# Reading an interface: a minibinder for a DUF6912 family protein

The target is a DUF6912 family protein from Gleimia hominis, possibly a single domain of it: MRVFLPITAQELQLSTPPQREYYAPKADATGAADQEIAEYEATMEACLASLELIRDRGDFTRRCVLAVDLPNQGPIQWSDVVAILIDDPHVSSLVNAACQAQTQDAADKAVAALYNHLPLWYDISERERLIYQVGADL

The starting design is a 75-residue minibinder: GPRIRFGVSPGERALRRVFFVVYQEVRKRRRRGEDITDEEELELLKEELRKNYDELKEYFTLDELFERAEEFIRQ

The predicted pose of the binder on its target:
Amino acid sequence: MRVFLPITAQELQLSTPPQREYYAPKADATGAADQEIAEYEATMEACLASLELIRDRGDFTRRCVLAVDLPNQGPIQWSDVVAILIDDPHVSSLVNAACQAQTQDAADKAVAALYNHLPLWYDISERERLIYQVGADL
Amino acid sequence: GPRIRFGVSPGERALRRVFFVVYQEVRKRRRRGEDITDEEELELLKEELRKNYDELKEYFTLDELFERAEEFIRQ
């Protein structure tokens, strides 16, 4: 079962992925188009959670989500991850605006703007390169 | 946790689902080699918004929906 696990970009360097709440596509999706919509919605829920993590931890301002094929048993490992979804660097100013919002109205507007930006899909083999890029931008 | 919460209103969520349907259709056409203009994409967005207006009208007027479609094309 493919699920979407919210992380921060800085957490890409951890020896195992963080074990936390993840988001699954709705089980009642029918047909290929409905499946894509269900995955989109789960991805966007994970993006909201990633935004919360970034604000709460003061982490790098790019939302980050792991696409995971869940193991039958045990905790999620990097070998279970198929892809890393991460914001384009150009989105970082919008992420920062959301994190700095001091009213619910400002937060709602910032999140609405972010909803126009799907994170970019990277194969898990690019994890080391992404770790390096994030470290250079800090 | 933080006092300000990050979330998407039901209206905004419904709107973005409609936009995603059109986004996927345009992407499929481009993979087939079709040259879809911004005006053609906008018309597809407006058509899909009209189809879903019974659900969307609780949150938006039709004029607001068309303005949002134009903003989406410009990004």

The site is mostly helical. One stretch of the target supplies acidic E36, E41, E45 and E52, along with I37, Y40, L48, L51 and R55. Another runs from H90 to L120 and includes a loop around Q102, the helical V111 and Y115, and a loop carrying L118. The starting binder meets this surface with its N-terminal loop and first helix.

All structures and binding effects here are inferred by computation, not observed. Each trial edits the working design, the best so far, and is compared with it.

## Trial 1: R13->G

Introducing R13->G into the binder lowers its predicted affinity for the target. R13, in the first helix, forms a salt bridge with target E45, whereas glycine makes no lasting contact. The lost charge pair is the likely cost, and glycine's flexibility may also loosen the helix.

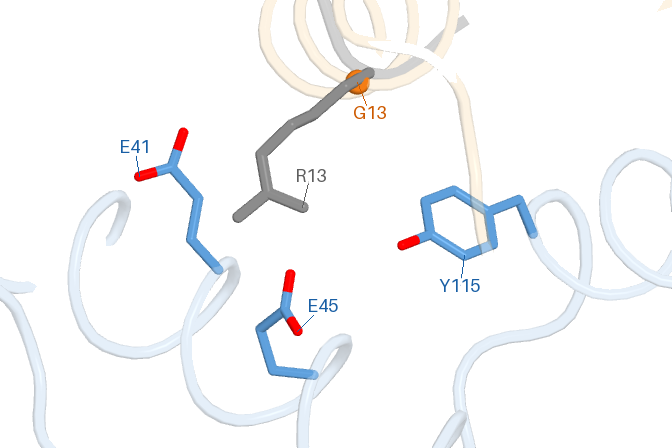
R13->G beside target E41, E45 and Y115, with the old side chain gray, the new one orange and target residues blue. Only one of the repeated predictions is pictured each time, with dashes for its possible hydrogen bonds; only those that persist from model to model count as bonds in the text.

## Trial 2: I4->M + F20->G

In this binder, I4->M + F20->G sharply reduces predicted binding. Beforehand, loop residue I4 rests against target Q102, T103 and Q104, and helical F20 against target I37 and Y40. Afterward the binder cannot be placed reliably, so there are no new contacts to interpret. Removing an aromatic ring is a plausible cause, but the edits cannot be separated.

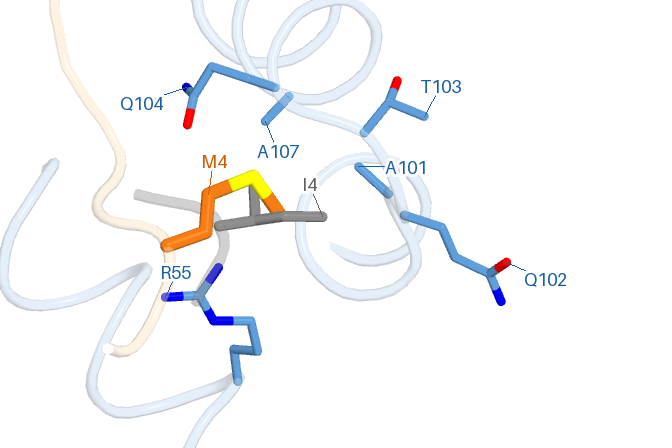
I4->M with target R55, Q102, T103 and Q104.

## Trial 3: R17->H + F72->D

With R17->H + F72->D, the binder is likely looser than the working design, by prediction. Histidine at 17 still touches target I37, but the salt bridge to target E41 becomes a hydrogen bond. In the third helix, aspartate at 72 gives up phenylalanine's faint contact with target N116. Either the weaker charge pairing or the lost hydrophobic bulk could be responsible.

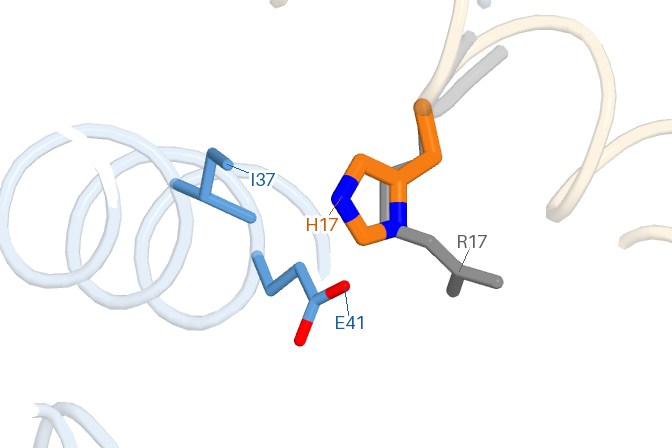
R17->H with target I37 and E41.

## Trial 4: R5->W + V21->A

Due to R5->W + V21->A, the modelled interaction is severely undermined. Loop position 5 keeps its hydrogen bond to target Q104, which uses the backbone. The smaller alanine at 21 no longer reaches target I37, and binder F6 loses its backbone hydrogen bond to target E52. These modest changes do not fully explain so large a drop.

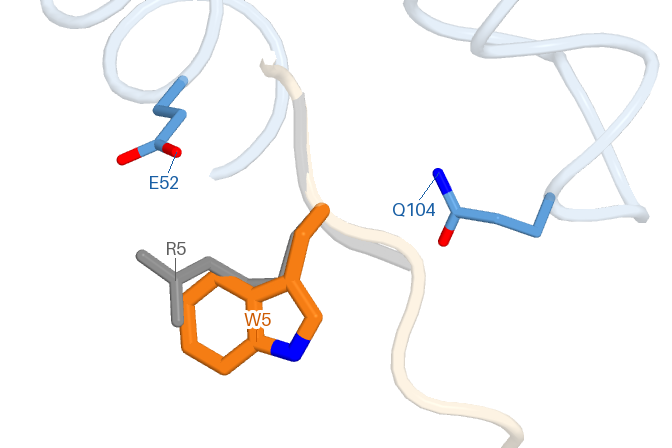
R5->W with target E52 and Q104.

## Trial 5: E12->I + Q24->S

Under E12->I + Q24->S, predicted affinity goes up. In the first helix, E12 has no stable contact, whereas isoleucine lies against target Y115. Serine at 24 preserves the hydrogen bond to target E36. Nearby, target E41 exchanges binder R17 for R13 and R16 as salt-bridge partners. Putting a nonpolar group beside an aromatic ring plausibly helps, though neither edit is tested alone. Both are carried forward.

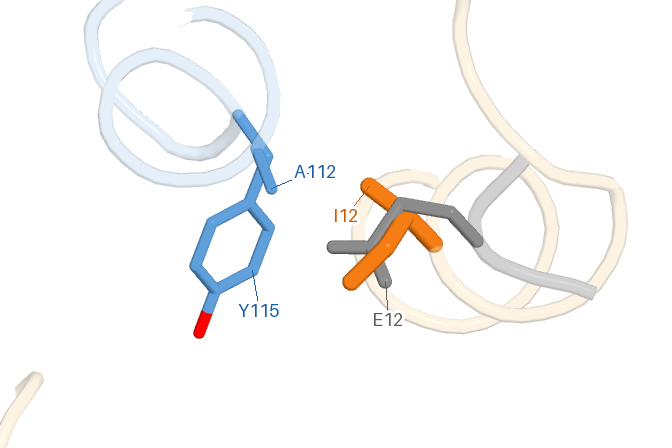
E12->I with target A112 and Y115.

## Trial 6: I4->P

I4->P is predicted to be about level with the working design. Proline keeps the backbone hydrogen bond to target R55 and the packing along Q102 to Q104, and adds target A107. Elsewhere, hydrogen bonds to target Y115 appear while binder R16 leaves target Y40 and E41. The gains and losses may cancel, and I4 stays.

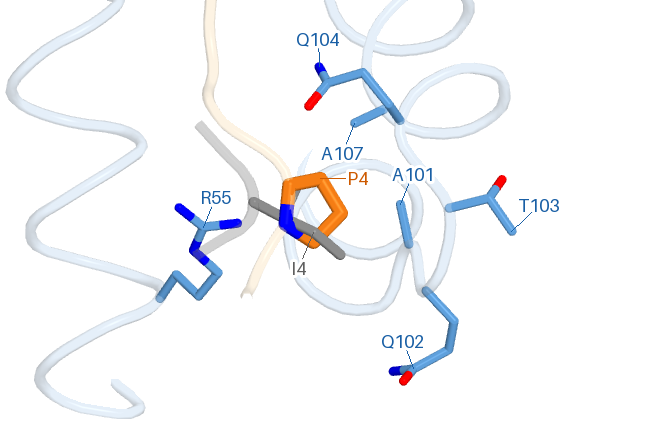
I4->P with target R55, Q102, Q104 and A107.

## Trial 7: R3->P + R16->G

Introducing R3->P + R16->G raises the binder's predicted affinity. Loop residue R3 pairs with target D56 but also sits near the like-charged R55; proline removes both interactions and just grazes target Q104. Helical R16 gives up packing on target Y40, M44 and Y115 and salt bridges to E41 and E45. In its place, glycine makes a backbone hydrogen bond to Y40, while binder F19 reaches target N116 and binder R13 hydrogen-bonds to Y115.

Relief of repulsion or a closer approach of the helix might outweigh the lost salt bridges. Both edits enter the working design.

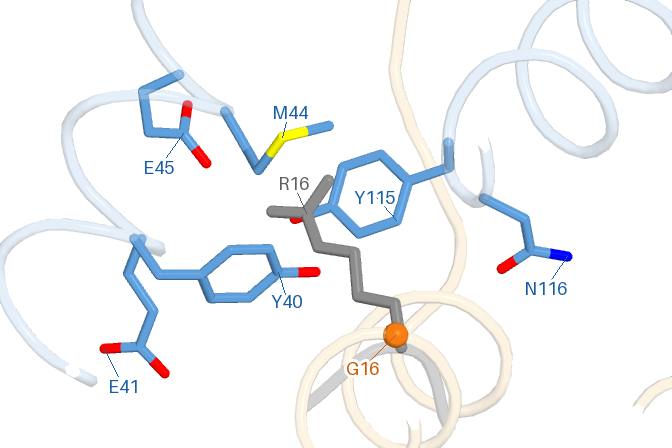
R16->G with target Y40, E41, M44, E45 and Y115.

## Trial 8: R5->Q + R17->E

In this binder, R5->Q + R17->E reduces computed binding. Position 5 again holds its backbone bond to target Q104, though binder F6 loses its bond to target E52. Glutamate at 17 still touches target I37 but brings a negative charge close to target E41. Repulsion is a reasonable suspect, although the pair leaves it unproven.

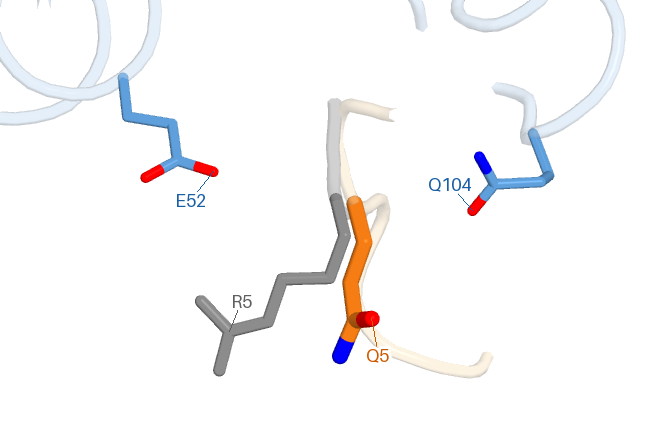
R5->Q with target E52 and Q104.

## Trial 9: I4->P

Tried on the updated working design, I4->P is again predicted to be on par. Proline retains the bond to target R55 and trades contact with Q102 for A107. As in trial 6, binder F6 loses its backbone bond to target E52, so that bond seems dispensable. The edit is not adopted.

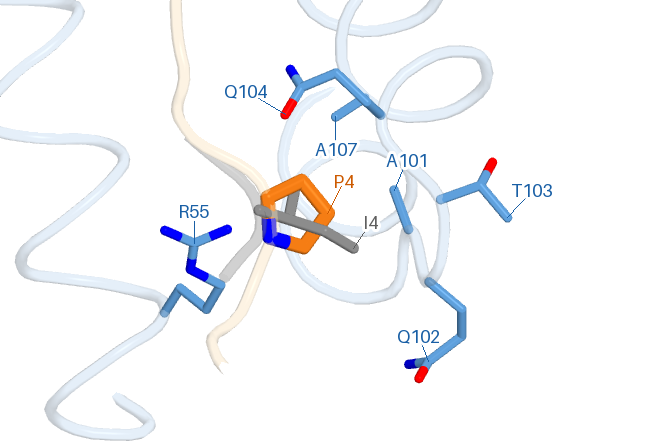
I4->P with target R55, T103, Q104 and A107.

## Trial 10: R17->F + K28->L

Due to R17->F + K28->L, the predicted interaction is badly weakened. Phenylalanine at 17 adds target Y40 to the I37 contact, but leucine at 28, farther along the helix, forfeits lysine's salt bridge to target E36. Binder V21 also leaves target I37. Extra packing apparently cannot make up for removing positive charges that face an acidic surface.

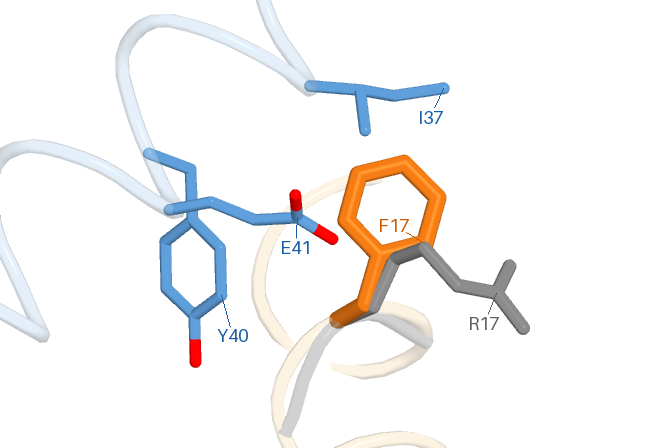
R17->F with target I37, Y40 and E41.

## Trial 11: G7->T + Y23->K

Under G7->T + Y23->K, modelled affinity holds steady. Loop position 7 only brushes the target before and after. Lysine at 23 abandons tyrosine's packing on target L118, while binder V8 gains target L48. The tyrosine contact may be worth little, or its loss may be offset. Neither edit is kept.

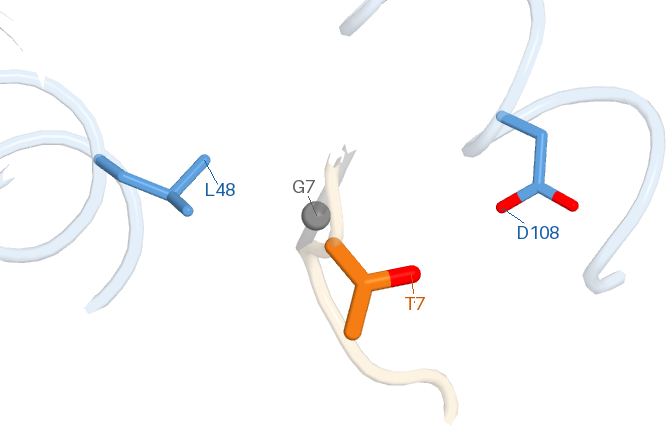
G7->T with target L48 and D108.

## Trial 12: I12->L + V21->Y

The prediction for I12->L + V21->Y is a probably looser binder. Leucine covers target A112 and Y115 as isoleucine does, while tyrosine at 21 loses valine's contact with target I37. Both a smaller and a larger residue at 21 have now appeared in losing pairs, hinting that valine's size suits the spot, though neither is tested alone.

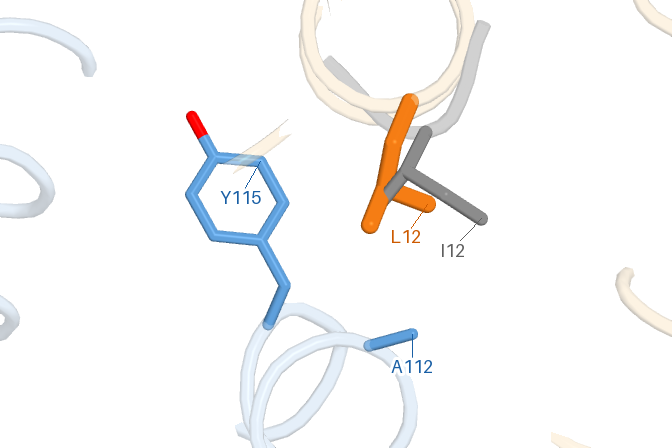
I12->L with target A112 and Y115.

## Trial 13: F20->P

Introducing F20->P greatly lowers the binder's predicted affinity. Phenylalanine spans target E36, I37 and Y40, but proline reaches only Y40, and binder K28 loses its salt bridge to E36. Proline also lacks the backbone NH that a helix needs. Together with trial 2, this suggests that position 20 needs bulk, a regular helix, or both.

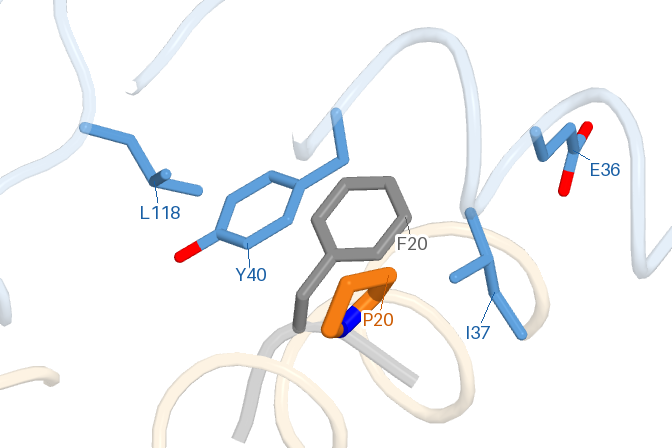
F20->P with target E36, I37, Y40 and L118.

## Trial 14: F6->Y + I12->R

In this binder, F6->Y + I12->R weakens predicted binding. Loop residue F6 sits in a pocket formed by target L51, E52, R55, A98, A107 and V111. Tyrosine keeps that packing and hydrogen-bonds to the A98 backbone, but the bond to E52 goes. Arginine at 12 still lies against target A112 and Y115. Each edit puts a polar group in largely nonpolar surroundings, where shedding water may cost more than it returns.

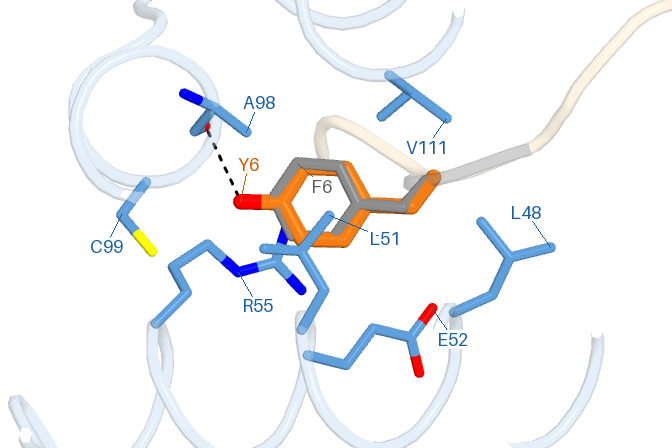
F6->Y with target L51, E52, R55, A98 and V111.

## Trial 15: G7->D + Q75->N

With G7->D + Q75->N, predicted binding is likely on par with the working design. Aspartate at 7 merely skims target V111. At the binder's C-terminus, the shorter asparagine still touches target H117 but loses the hydrogen bonds to it and to the N116 backbone. Such bonds may add little at a flexible chain end. The working design is unchanged.

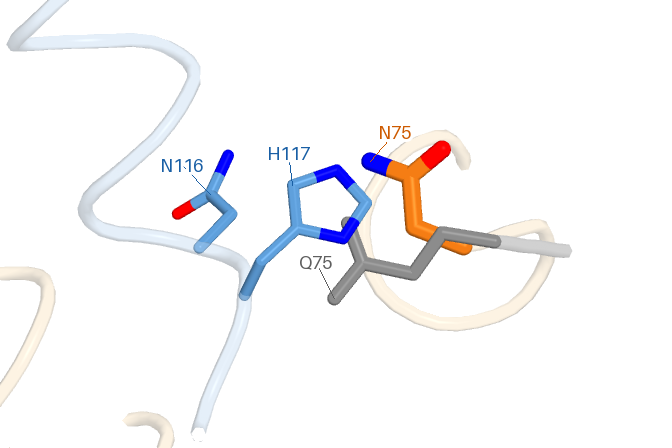
Q75->N with target N116 and H117.

## Trial 16: G7->L

With G7->L, the computed interaction is undisturbed. Leucine, too, makes only glancing contact with target V111. As with threonine and aspartate here, binder V8 gains target L48 while binder R13 loses its bond to target Y115. Position 7 appears tolerant because it hardly engages the target. Glycine remains.

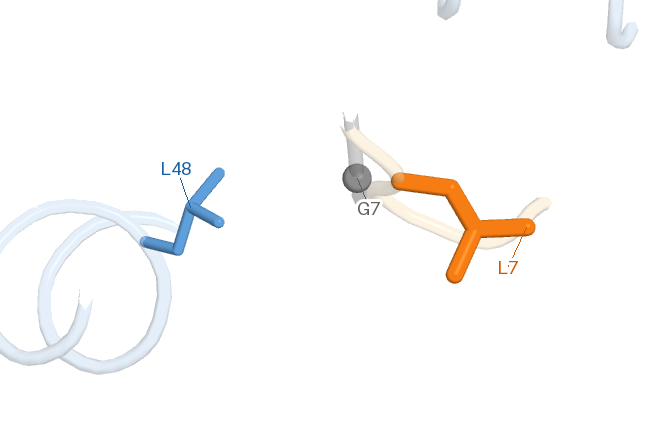
G7->L with target L48.

## Trial 17: Y23->I

Under Y23->I, predicted affinity goes up. Isoleucine keeps the contact with target L118, and binder R27, one helical turn away, now packs against L118 and hydrogen-bonds to its backbone. Binder R17 regains its salt bridge to target E41, although R17 and V21 leave target I37 and S24 releases target E36.

A compact hydrophobic side chain may let this end of the helix settle toward L118. Lysine in trial 11 makes no such contact and brings no gain. The edit is carried forward.

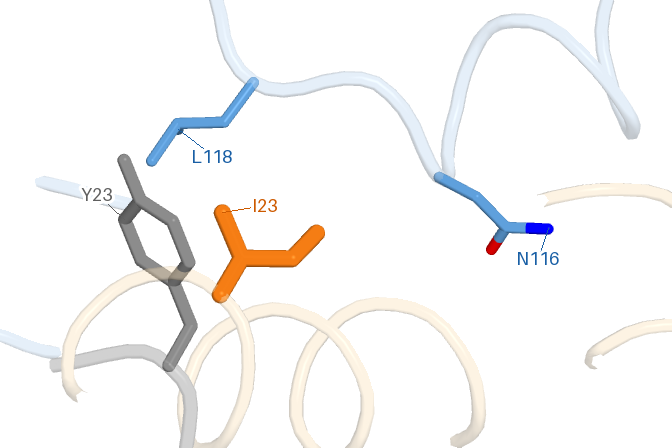
Y23->I with target N116 and L118.

## Trial 18: R27->K

R27->K is predicted to be probably looser than the working design. Arginine packs on target L118 and hydrogen-bonds to the backbones of L118 and P119, whereas lysine holds no lasting contact. Binder F72 and Q75 also lose packing on target H117 and L94, respectively. Since the charge is unchanged, the reach and multiple donors of arginine's guanidinium group probably matter.

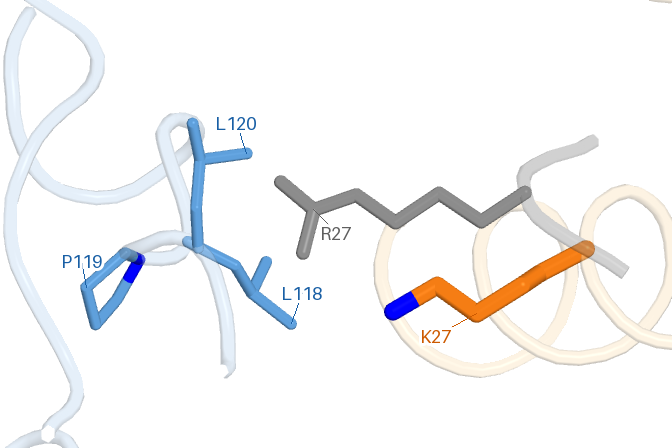
R27->K with target L118, P119 and L120.

## Trial 19: I4->E + R5->I

Introducing I4->E + R5->I lowers predicted affinity by a wide margin. Glutamate at 4 keeps the backbone bond to target R55 but loses the packing along Q102 to Q104, which proline largely preserves. Isoleucine at 5 loses the backbone bond to Q104. Far away, binder I23 and R27 leave target L118, suggesting that a disturbed loop shifts the whole binder.

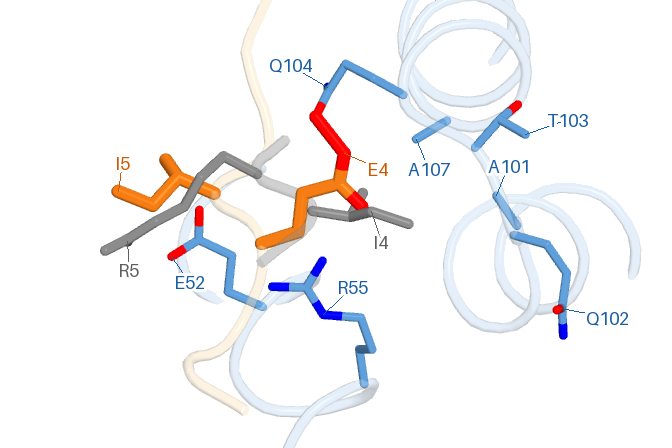
I4->E + R5->I with target E52, R55, Q102, T103 and Q104.

## The final design

The best design comes from trial 17 and carries R3->P + E12->I + R16->G + Y23->I + Q24->S. It is predicted to bind far better than the start, with a confidently modelled interface.

Its sequence is: GPPIRFGVSPGIRALGRVFFVVISEVRKRRRRGEDITDEEELELLKEELRKNYDELKEYFTLDELFERAEEFIRQ

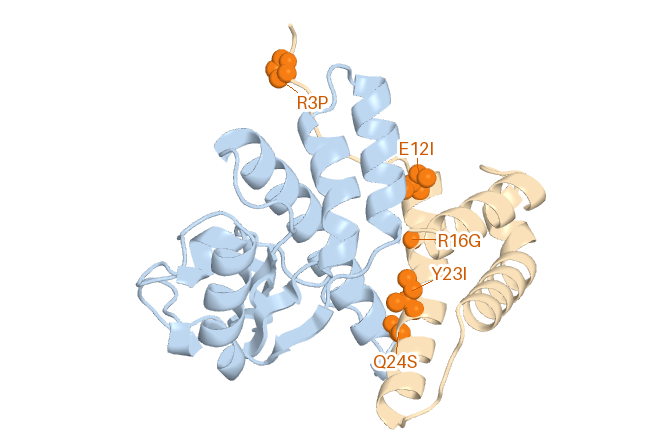
The whole final complex, with the target pale blue, the binder pale orange and side chains that differ from the start as orange spheres.

## What this target wants

In the binder's N-terminal loop, the predictions favor isoleucine or proline at 4 against the target's Q102 to Q104 loop, backbone hydrogen bonds to target R55 and Q104, and phenylalanine at 6 in the pocket by target L51 and V111. Position 7 is permissive.

Along the first helix, they favor isoleucine at 12 against target Y115, phenylalanine at 20 over target I37 and Y40, and isoleucine at 23 beside target L118. Arginine suits 13 and 17, facing target E45 and E41, and 27, where it bonds to the target backbone. Glycine at 16 and proline at 3 are favored as a pair.

The clearest edits to avoid, because each lowers predicted binding alone, are glycine at 13, proline at 20 and lysine at 27. Paired edits also caution against polar groups at 4, 6 and 12, replacing R5 or V21, and removing positive charge at 17 or 28 opposite the target's acidic residues.